Biochemist: The target is a bacterial DUF4910 domain-containing protein, and the binder is a 63-residue minibinder. The structures are computed rather than measured, and each effect comes from comparing a structure prediction model's scores for the interface.

Target sequence: AETDPWHTYRFLFMPGTIGAITWLARNRERVERVRHGLVLACAGDSGALTYKRSRRGDAEIDRAVRYVLRASGRAHTVVDFSPYGYDERQFCSPGFNLPVGSLTRTPYAGYPEYHTSADNPDFVSPEAMTDTLETLWEVTRVLEGNRRYLNLSPYGEPQLGRRGLYGSLGGRSDTKQTQMAMLWVLNLSDGEHSLLDIAEKSDLPFAIVAEAAQALRGAGLLKE

Starting binder, the first current lead: SALDELDRLFRSFPDFEVVITLRNGDEVLIVLRLRDDREYWVRLVRRFARRFPGRYSVRSYES

This is the structural model for those sequences.
Amino acid sequence: AETDPWHTYRFLFMPGTIGAITWLARNRERVERVRHGLVLACAGDSGALTYKRSRRGDAEIDRAVRYVLRASGRAHTVVDFSPYGYDERQFCSPGFNLPVGSLTRTPYAGYPEYHTSADNPDFVSPEAMTDTLETLWEVTRVLEGNRRYLNLSPYGEPQLGRRGLYGSLGGRSDTKQTQMAMLWVLNLSDGEHSLLDIAEKSDLPFAIVAEAAQALRGAGLLKE
Amino acid sequence: SALDELDRLFRSFPDFEVVITLRNGDEVLIVLRLRDDREYWVRLVRRFARRFPGRYSVRSYES
Repeated sequence: AETDPWHTYRFLFMPGTIGAITWLARNRERVERVRHGLVLACAGDSGALTYKRSRRGDAEIDRAVRYVLRASGRAHTVVDFSPYGYDERQFCSPGFNLPVGSLTRTPYAGYPEYHTSADNPDFVSPEAMTDTLETLWEVTRVLEGNRRYLNLSPYGEPQLGRRGLYGSLGGRSDTKQTQMAMLWVLNLSDGEHSLLDIAEKSDLPFAIVAEAAQALRGAGLLKE
Repeated sequence: SALDELDRLFRSFPDFEVVITLRNGDEVLIVLRLRDDREYWVRLVRRFARRFPGRYSVRSYES
């Protein structure tokens, strides 16, 4: 890929015996570096996704997941933090207070066949699991692309048609979205708004907003 | 291969981590509680590992 990820990605595979407390104890010096966290549990069945916000409630991860679920049209629920749950409860203990939410489908106890087998392969839907993976990928794309830019020509609007920007992003059928994204990005890129802020306010797809920002940056109209 | 190593770890050690480090030390922590869906979580890690060959490490935790 042409763009390297900004963040270090740490995947913790915790099937149940060591858990979050042990990780936190063994990695105390690393805790300060955790910028975003997400716990995925019971996410392979066909139920709708539930995102439980971190204890902070409005951390960037909380906003990014909510945005992805809403913008993609996935059936979902967003709930406030509660200390009952999975590993996120430990990361969100008040002393650590890490920005860690959780993403689930049907909780283990919610299946009628719970007493017969947790190993039942009918609980796992390949389609639902693929959708969970796509959701997570989309969240990481937002976290990687969510930057703040400064409009270098903020006094009036530049002539985007004269600069060839209309149509240059328009190898696609949604050229109106691309044009609107450029207007929103130029208007809100005052050093105080991130691209996620802009996507939320404009109700435009994050990918389109990010593409618009890259085009404007390439034309010398934005800087980071 | 590194992907075969990940498959082996899923069979042998229930707790482990994979770290992909590229630019800085600010971390995104993705906690995967594996039960009935472990093969799909391997696909996620392989997707990331394929994009950044030679830039990850694996550490197992014994309980």

Biochemist: Take the binder's C-terminal loop first. What does E62T do?

Structural biologist: The E62T substitution is predicted to leave binding about unchanged, so the current lead stays as it is. Glu62 only grazes the target's Arg26, and Thr62 does little more, brushing Thr22 and Arg26. Giving up a negative charge near an arginine could have cost something, but the contact is probably too slight to matter.

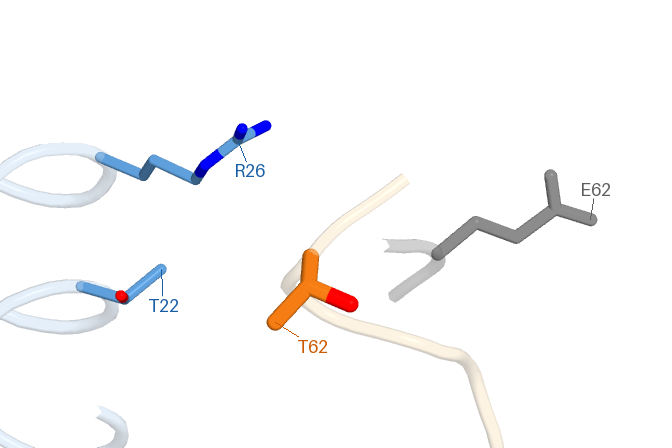
Close-up of E62T, with the old binder laid onto the new pose: old side chain gray, new one orange, and target residues Thr22 and Arg26 blue. Dashes in these pictures mark polar contacts in a single prediction; the text goes by what most predictions agree on, which may be fewer bonds.

Biochemist: Leu34 is in the loop after the binder's second strand. What about L34H?

Structural biologist: No real change in binding is predicted for this mutant, and the lead is kept. Leu34 lies against the target's Phe13, whereas His34 has no lasting contact. Binder Trp41 now rests on Phe13 instead, which may offset the loss of a greasy side chain there.

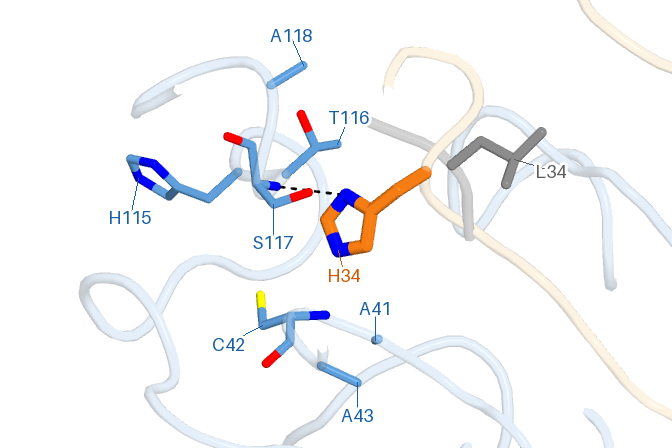
Close-up of L34H, with target residues Ala41, Cys42, Ala43, His115, Thr116, Ser117 and Ala118 drawn.

Biochemist: R23D reverses a charge in the loop between the binder's first two strands. How does it fare?

Structural biologist: It is predicted to be neutral for binding, so Arg23 remains in the lead. Arg23 lies along the target's Pro5 and Trp6, while Asp23 does no more than brush Thr8. Elsewhere, binder Asp37 meets Val124 and binder Arg51 forms a salt bridge with the target's Glu2. Those gains may make up for the lost contacts, though the model doesn't separate the effects.

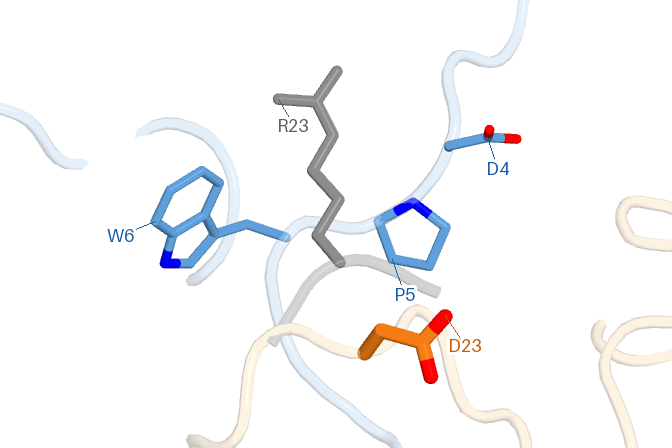
Close-up of R23D, with target residues Asp4, Pro5 and Trp6 drawn.

Biochemist: Arg51 is near the end of the binder's second helix. What does R51Y do?

Structural biologist: The complex is predicted to be neither stabilized nor destabilized, and the substitution isn't carried forward. Arg51 stacks against the target's Trp137 but sits near the like charge of Arg141. Tyr51 keeps the Trp137 contact without that charge. Against this, binder Glu27 loses its salt bridge with the target's Arg30, so gain and loss may cancel.

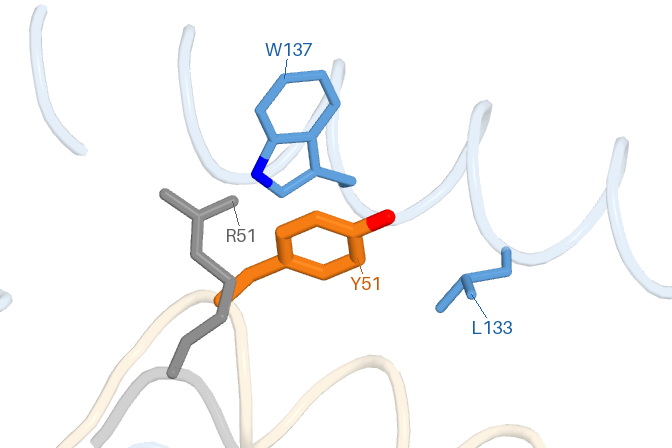
Close-up of R51Y, with the old binder laid onto the new pose and target residues Leu133 and Trp137 drawn.

Biochemist: And R35S, in the loop following the second strand?

Structural biologist: Binding is predicted to stay level, and the lead keeps Arg35. The arginine rests on the target's Tyr108; Ser35, much shorter, has no lasting contact. Binder Tyr61 gains a hydrogen bond to Trp23, while binder Val31 lets go of Leu12. The Tyr108 contact seems to be worth little by itself.

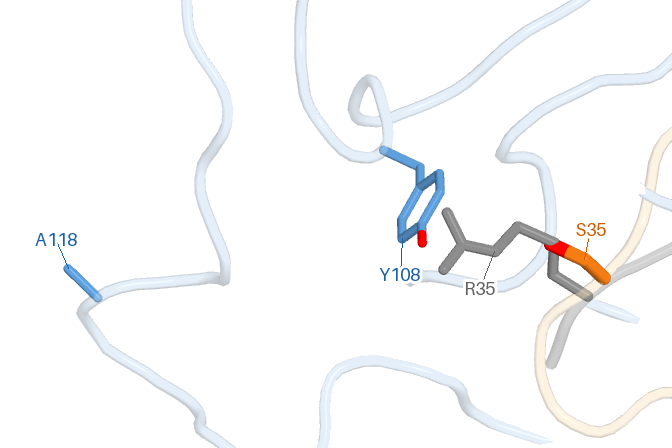
Close-up of R35S, with target residues Tyr108 and Ala118 drawn.

Biochemist: Glu17 is on the binder's first strand. What happens with E17V?

Structural biologist: This substitution is predicted to impair binding, and the lead keeps its glutamate. Glu17 forms a salt bridge with the target's Arg10, hydrogen-bonds to Trp23 and lies over Leu12. Val17 retains only the Leu12 contact. The binder also shifts, and binder Asp15, Val19 and Asp26 lose contacts with Pro15, Arg10 and Thr8. The likely reason is that valine can't pair with a positively charged arginine.

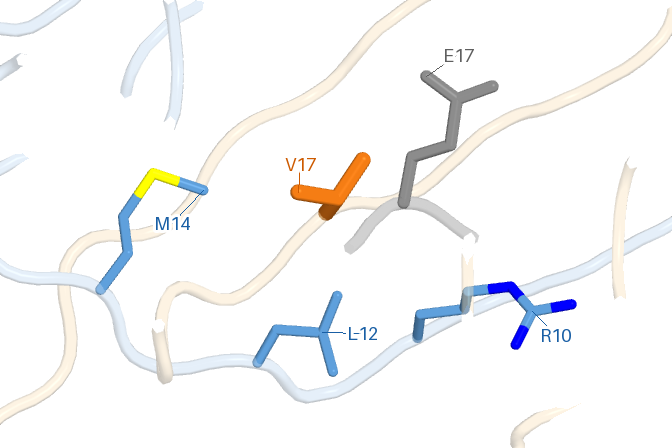
Close-up of E17V, with the old binder laid onto the new pose and target residues Arg10, Leu12 and Met14 drawn.

Biochemist: Back in the C-terminal loop, what does Y61Q do?

Structural biologist: Essentially nothing, by prediction: binding holds steady and the lead is unchanged. Tyr61 and Gln61 both skim the target's Trp23, Arg26 and Asn27. With such light contact in either case, exchanging an aromatic ring for an amide probably has little to act on.

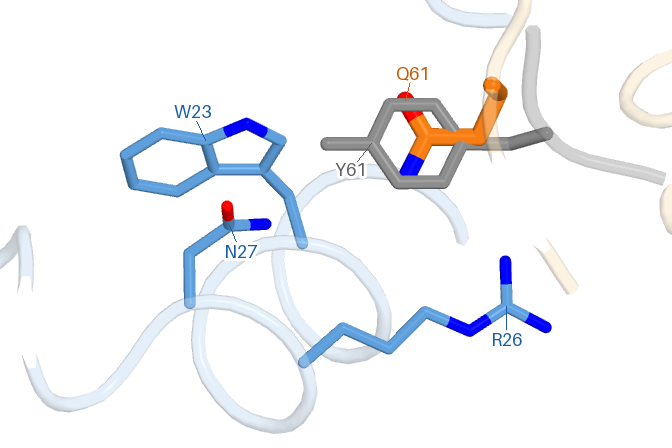
Close-up of Y61Q, with target residues Trp23, Arg26 and Asn27 drawn.

Biochemist: V28W puts a far larger side chain on the binder's second strand. What is its effect?

Structural biologist: Binding is predicted to be about the same, so Val28 stays in the lead. Val28 sits against the target's His7, Tyr9, His36 and Leu143. Trp28 keeps all four, adds Gly37, Leu38, Ile61 and Leu136, and hydrogen-bonds to Thr140. The strand's backbone pairing with Thr8 and Arg10 survives. The contacts don't explain why so much added surface brings no predicted gain.

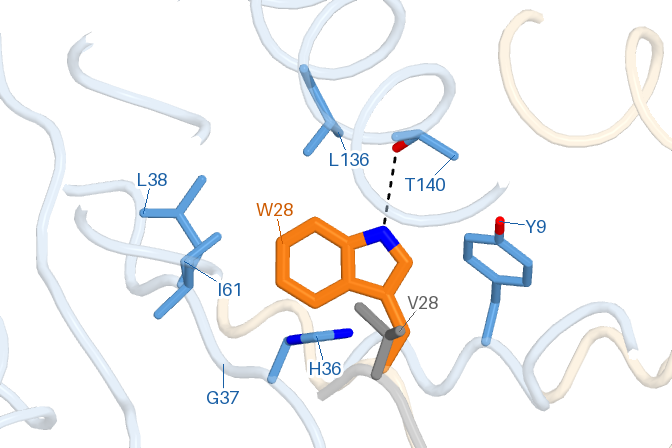
Close-up of V28W, with target residues Tyr9, His36, Gly37, Leu38, Ile61, Leu136 and Thr140 drawn.

Biochemist: What about D37S, in the loop just before the second helix?

Structural biologist: The mutant is predicted to bind about as well as the lead, which goes on without it. Asp37 and Ser37 both make only glancing contact with the target's Val124 and Met129. Binder Glu27 no longer lies against Arg30. The negative charge at position 37 therefore appears dispensable.

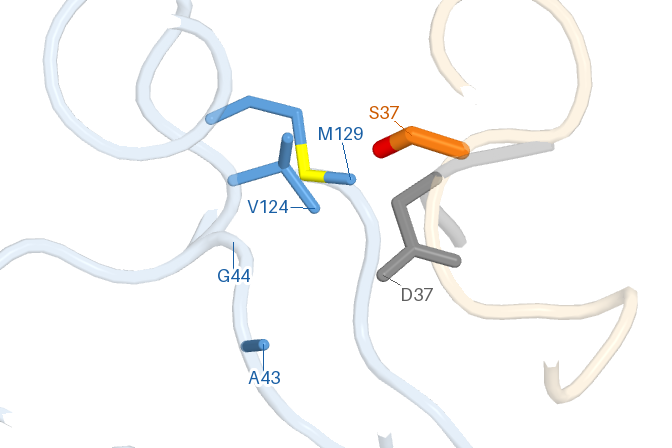
Close-up of D37S, with target residues Ala43, Gly44, Val124 and Met129 drawn.

Biochemist: Further along that helix, what does R47Y do?

Structural biologist: It is predicted neither to improve nor to impair binding, and Arg47 is retained. Arg47 has no lasting contact in this lead, while Tyr47 settles on the target's Trp137. Binder Ile20 and Trp41 also reach Phe11 and Phe13, but Glu27 loses its contact with Arg30. An extra aromatic contact isn't enough here to shift the prediction.

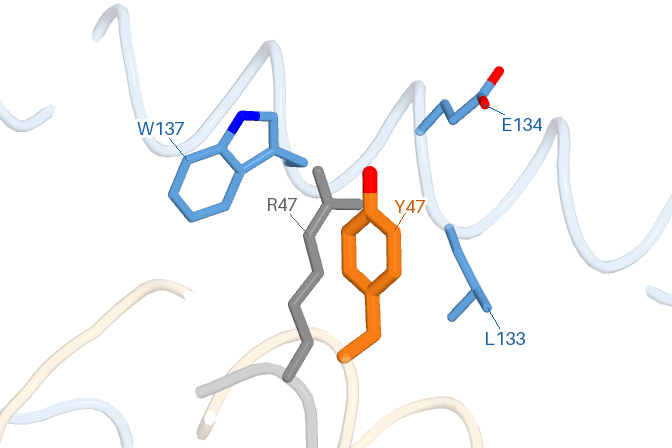
Close-up of R47Y, with target residues Leu133, Glu134 and Trp137 drawn.

Biochemist: L44I is a subtler swap on the same helix. Does it matter?

Structural biologist: Not according to the model, which predicts a complex of about equal stability; Leu44 stays. Both side chains lie against the target's Leu133, and binder Ile20 picks up Phe11. Leucine and isoleucine are similar in size and equally greasy, which probably accounts for the tie.

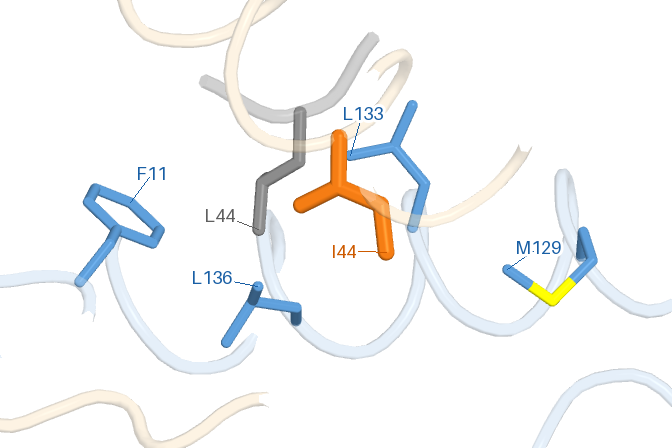
Close-up of L44I, with target residues Phe11, Met129, Leu133 and Leu136 drawn.

Biochemist: V31D places a charge in the middle of the binder's second strand. How does that turn out?

Structural biologist: Binding is predicted to be about unchanged, and valine remains in the lead. Val31 touches the target's Leu12, Val39, Asp87 and Phe91. Asp31 loses Leu12 and brings its negative charge close to that of Asp87, which would be expected to hurt. Yet the backbone pairing with Leu38 and Leu40 holds, and binder Ile20 and Ile30 gain contacts with Phe11 and Leu40. These may compensate, but the contacts don't settle it.

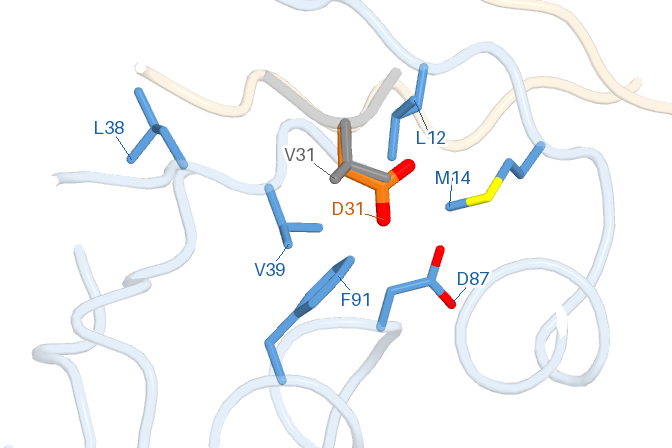
Close-up of V31D, with target residues Leu12, Met14, Leu38, Val39, Asp87 and Phe91 drawn.

Biochemist: Next is I20L, on the binder's first strand. What is the result?

Structural biologist: I20L is predicted to improve binding, so it becomes the current lead. Ile20 pairs with the target's Tyr9 through its backbone alone. Leu20 keeps that pairing and also rests its side chain on Tyr9 and Phe11. A greasy side chain against two aromatic rings is a plausible source of the gain. Phe11 alone is unlikely to explain it, since Ile20 already reached that residue in several neutral mutants.

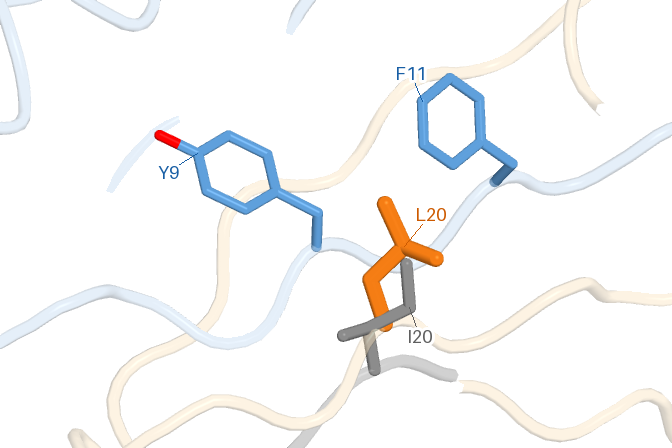
Close-up of I20L, with target residues Tyr9 and Phe11 drawn.

Biochemist: With Leu20 in place, what does R33H do at the end of the second strand?

Structural biologist: It is predicted to leave the complex about as stable as before, and the lead keeps Arg33. Arg33 lies on the target's Gly16, Ala41 and Tyr86. His33 gives up Gly16 but gains contact and a hydrogen bond with Asp87, while the backbone pairing with Leu40 persists. One polar contact may simply be standing in for other contacts.

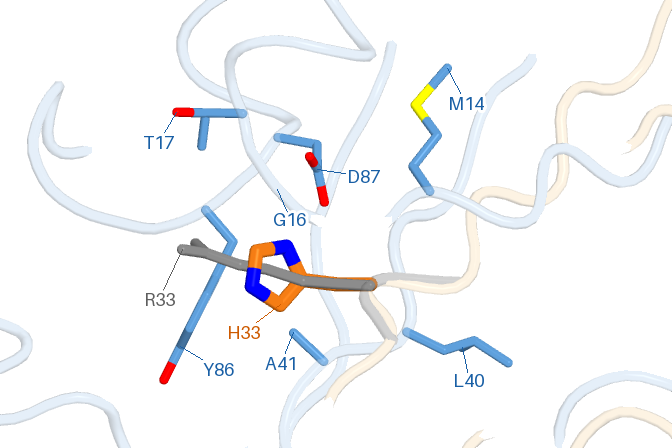
Close-up of R33H, with target residues Met14, Gly16, Thr17, Leu40, Ala41, Tyr86 and Asp87 drawn.

Biochemist: V42F enlarges a side chain on the second helix. What follows?

Structural biologist: The mutant is predicted to destabilize the complex, so Val42 stays. Neither Val42 nor Phe42 has a lasting contact with the target. The neighbouring binder Trp41 trades Leu133 for Leu40, and binder Arg23 and Phe48 even gain contacts. The contacts don't account for the loss. The extra bulk may disturb the binder's own packing, but that is only an inference.

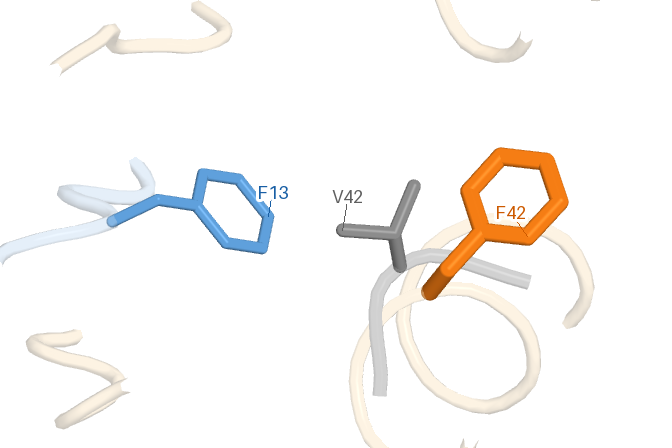
Close-up of V42F, with target residue Phe13 drawn.

Biochemist: At the start of that helix, what does Y40F do?

Structural biologist: Predicted binding improves, and Y40F joins I20L in the current lead. Tyr40 touches the target's Val124 and Met129; Phe40 keeps Met129 and swaps Val124 for Ala43 and Gly44. Binder Trp41 moves too, gaining Phe13 but leaving Met129, Thr132 and Leu133. Without its hydroxyl, the ring is less polar, which may suit this mostly apolar patch.

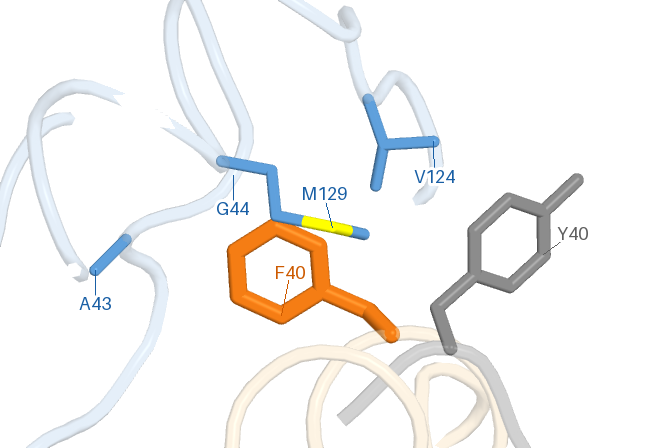
Close-up of Y40F, with target residues Ala43, Gly44, Val124 and Met129 drawn.

Biochemist: D26R reverses the charge in the loop before the second strand. What does it do?

Structural biologist: It is predicted to impair binding severely, and the lead keeps Asp26. That aspartate forms salt bridges with the target's Arg33 and Arg35. Arg26 loses both and puts its positive charge near Arg35, even though it gains contact with Trp6 and His7. Binder Thr21 also lets go of Thr8, and binder Arg23 loses its salt bridge with Asp4. Repulsion between like charges is the likely main problem.

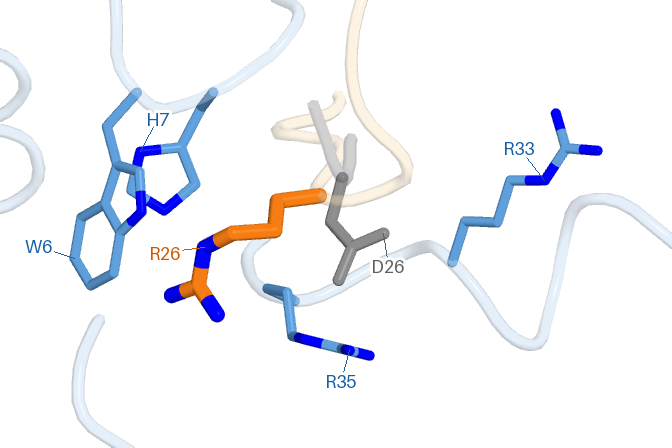
Close-up of D26R, with target residues Trp6, His7, Arg33 and Arg35 drawn.

Biochemist: And D37P, in the loop before the second helix?

Structural biologist: The complex is predicted to be strongly destabilized, so Asp37 is kept. Asp37 scarcely meets the target's Cys42, while Pro37 actually gains Val124. The losses lie elsewhere: binder Ile30 leaves Leu40, Trp41 leaves Ala41 and Leu44 leaves Thr132. Serine was neutral here in an earlier lead, so the missing charge is an unlikely cause. Proline's rigid backbone may be, though the contacts don't prove it.

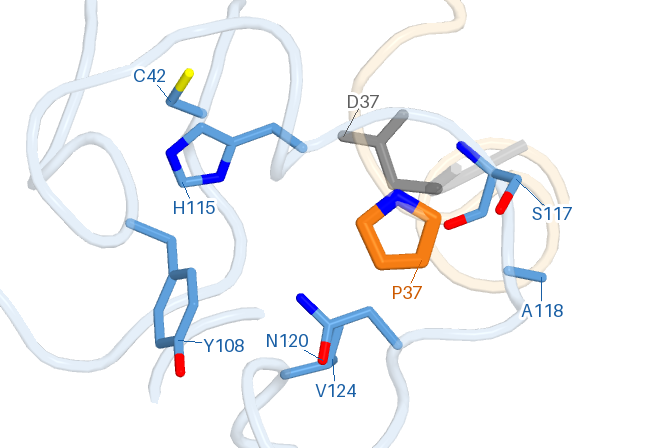
Close-up of D37P, with target residues Cys42, Tyr108, His115, Ser117, Ala118, Asn120 and Val124 drawn.

Biochemist: Which design is the overall best, then?

Structural biologist: It is the lead carrying I20L/Y40F, which is predicted to bind far better than the starting design.

Final binder: SALDELDRLFRSFPDFEVVLTLRNGDEVLIVLRLRDDREFWVRLVRRFARRFPGRYSVRSYES

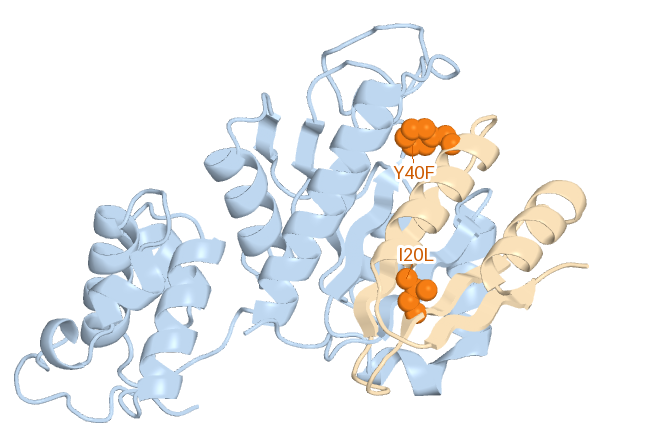
The whole final complex, with the target pale blue, the binder pale orange, and the side chains that differ from the start shown as orange spheres.

Biochemist: So what does this target want from a binder?

Structural biologist: The predictions favor three features. The first is a pair of strands whose backbones bond to the target's own strands, around Thr8 to Met14 and His36 to Leu40. On the first strand, position 20 favors leucine over isoleucine, facing Tyr9 and Phe11.

The second is negative charge opposite the target's arginines. Glu17 meets Arg10, and Asp26 meets Arg33 and Arg35; valine at 17 and arginine at 26 are both predicted to cost binding. Glu27 also pairs with Arg10 and Arg30, but no substitution tests it directly.

The third is a greasy, largely aromatic helix face. Phenylalanine is favored over tyrosine at position 40, near Ala43, Gly44 and Met129. Trp41, Val45 and Phe48 extend that face across Phe13, Phe11 and Trp137, though they too are untested.

The predictions advise against proline at 37 and phenylalanine at 42, even though neither position leans much on the target. They also warn against simply counting contacts: tryptophan at 28 and tyrosine at 47 add plenty and gain nothing. Positions 23, 31, 33, 34, 35, 44, 51, 61 and 62 each tolerate the one change tried, which doesn't mean they would tolerate any other.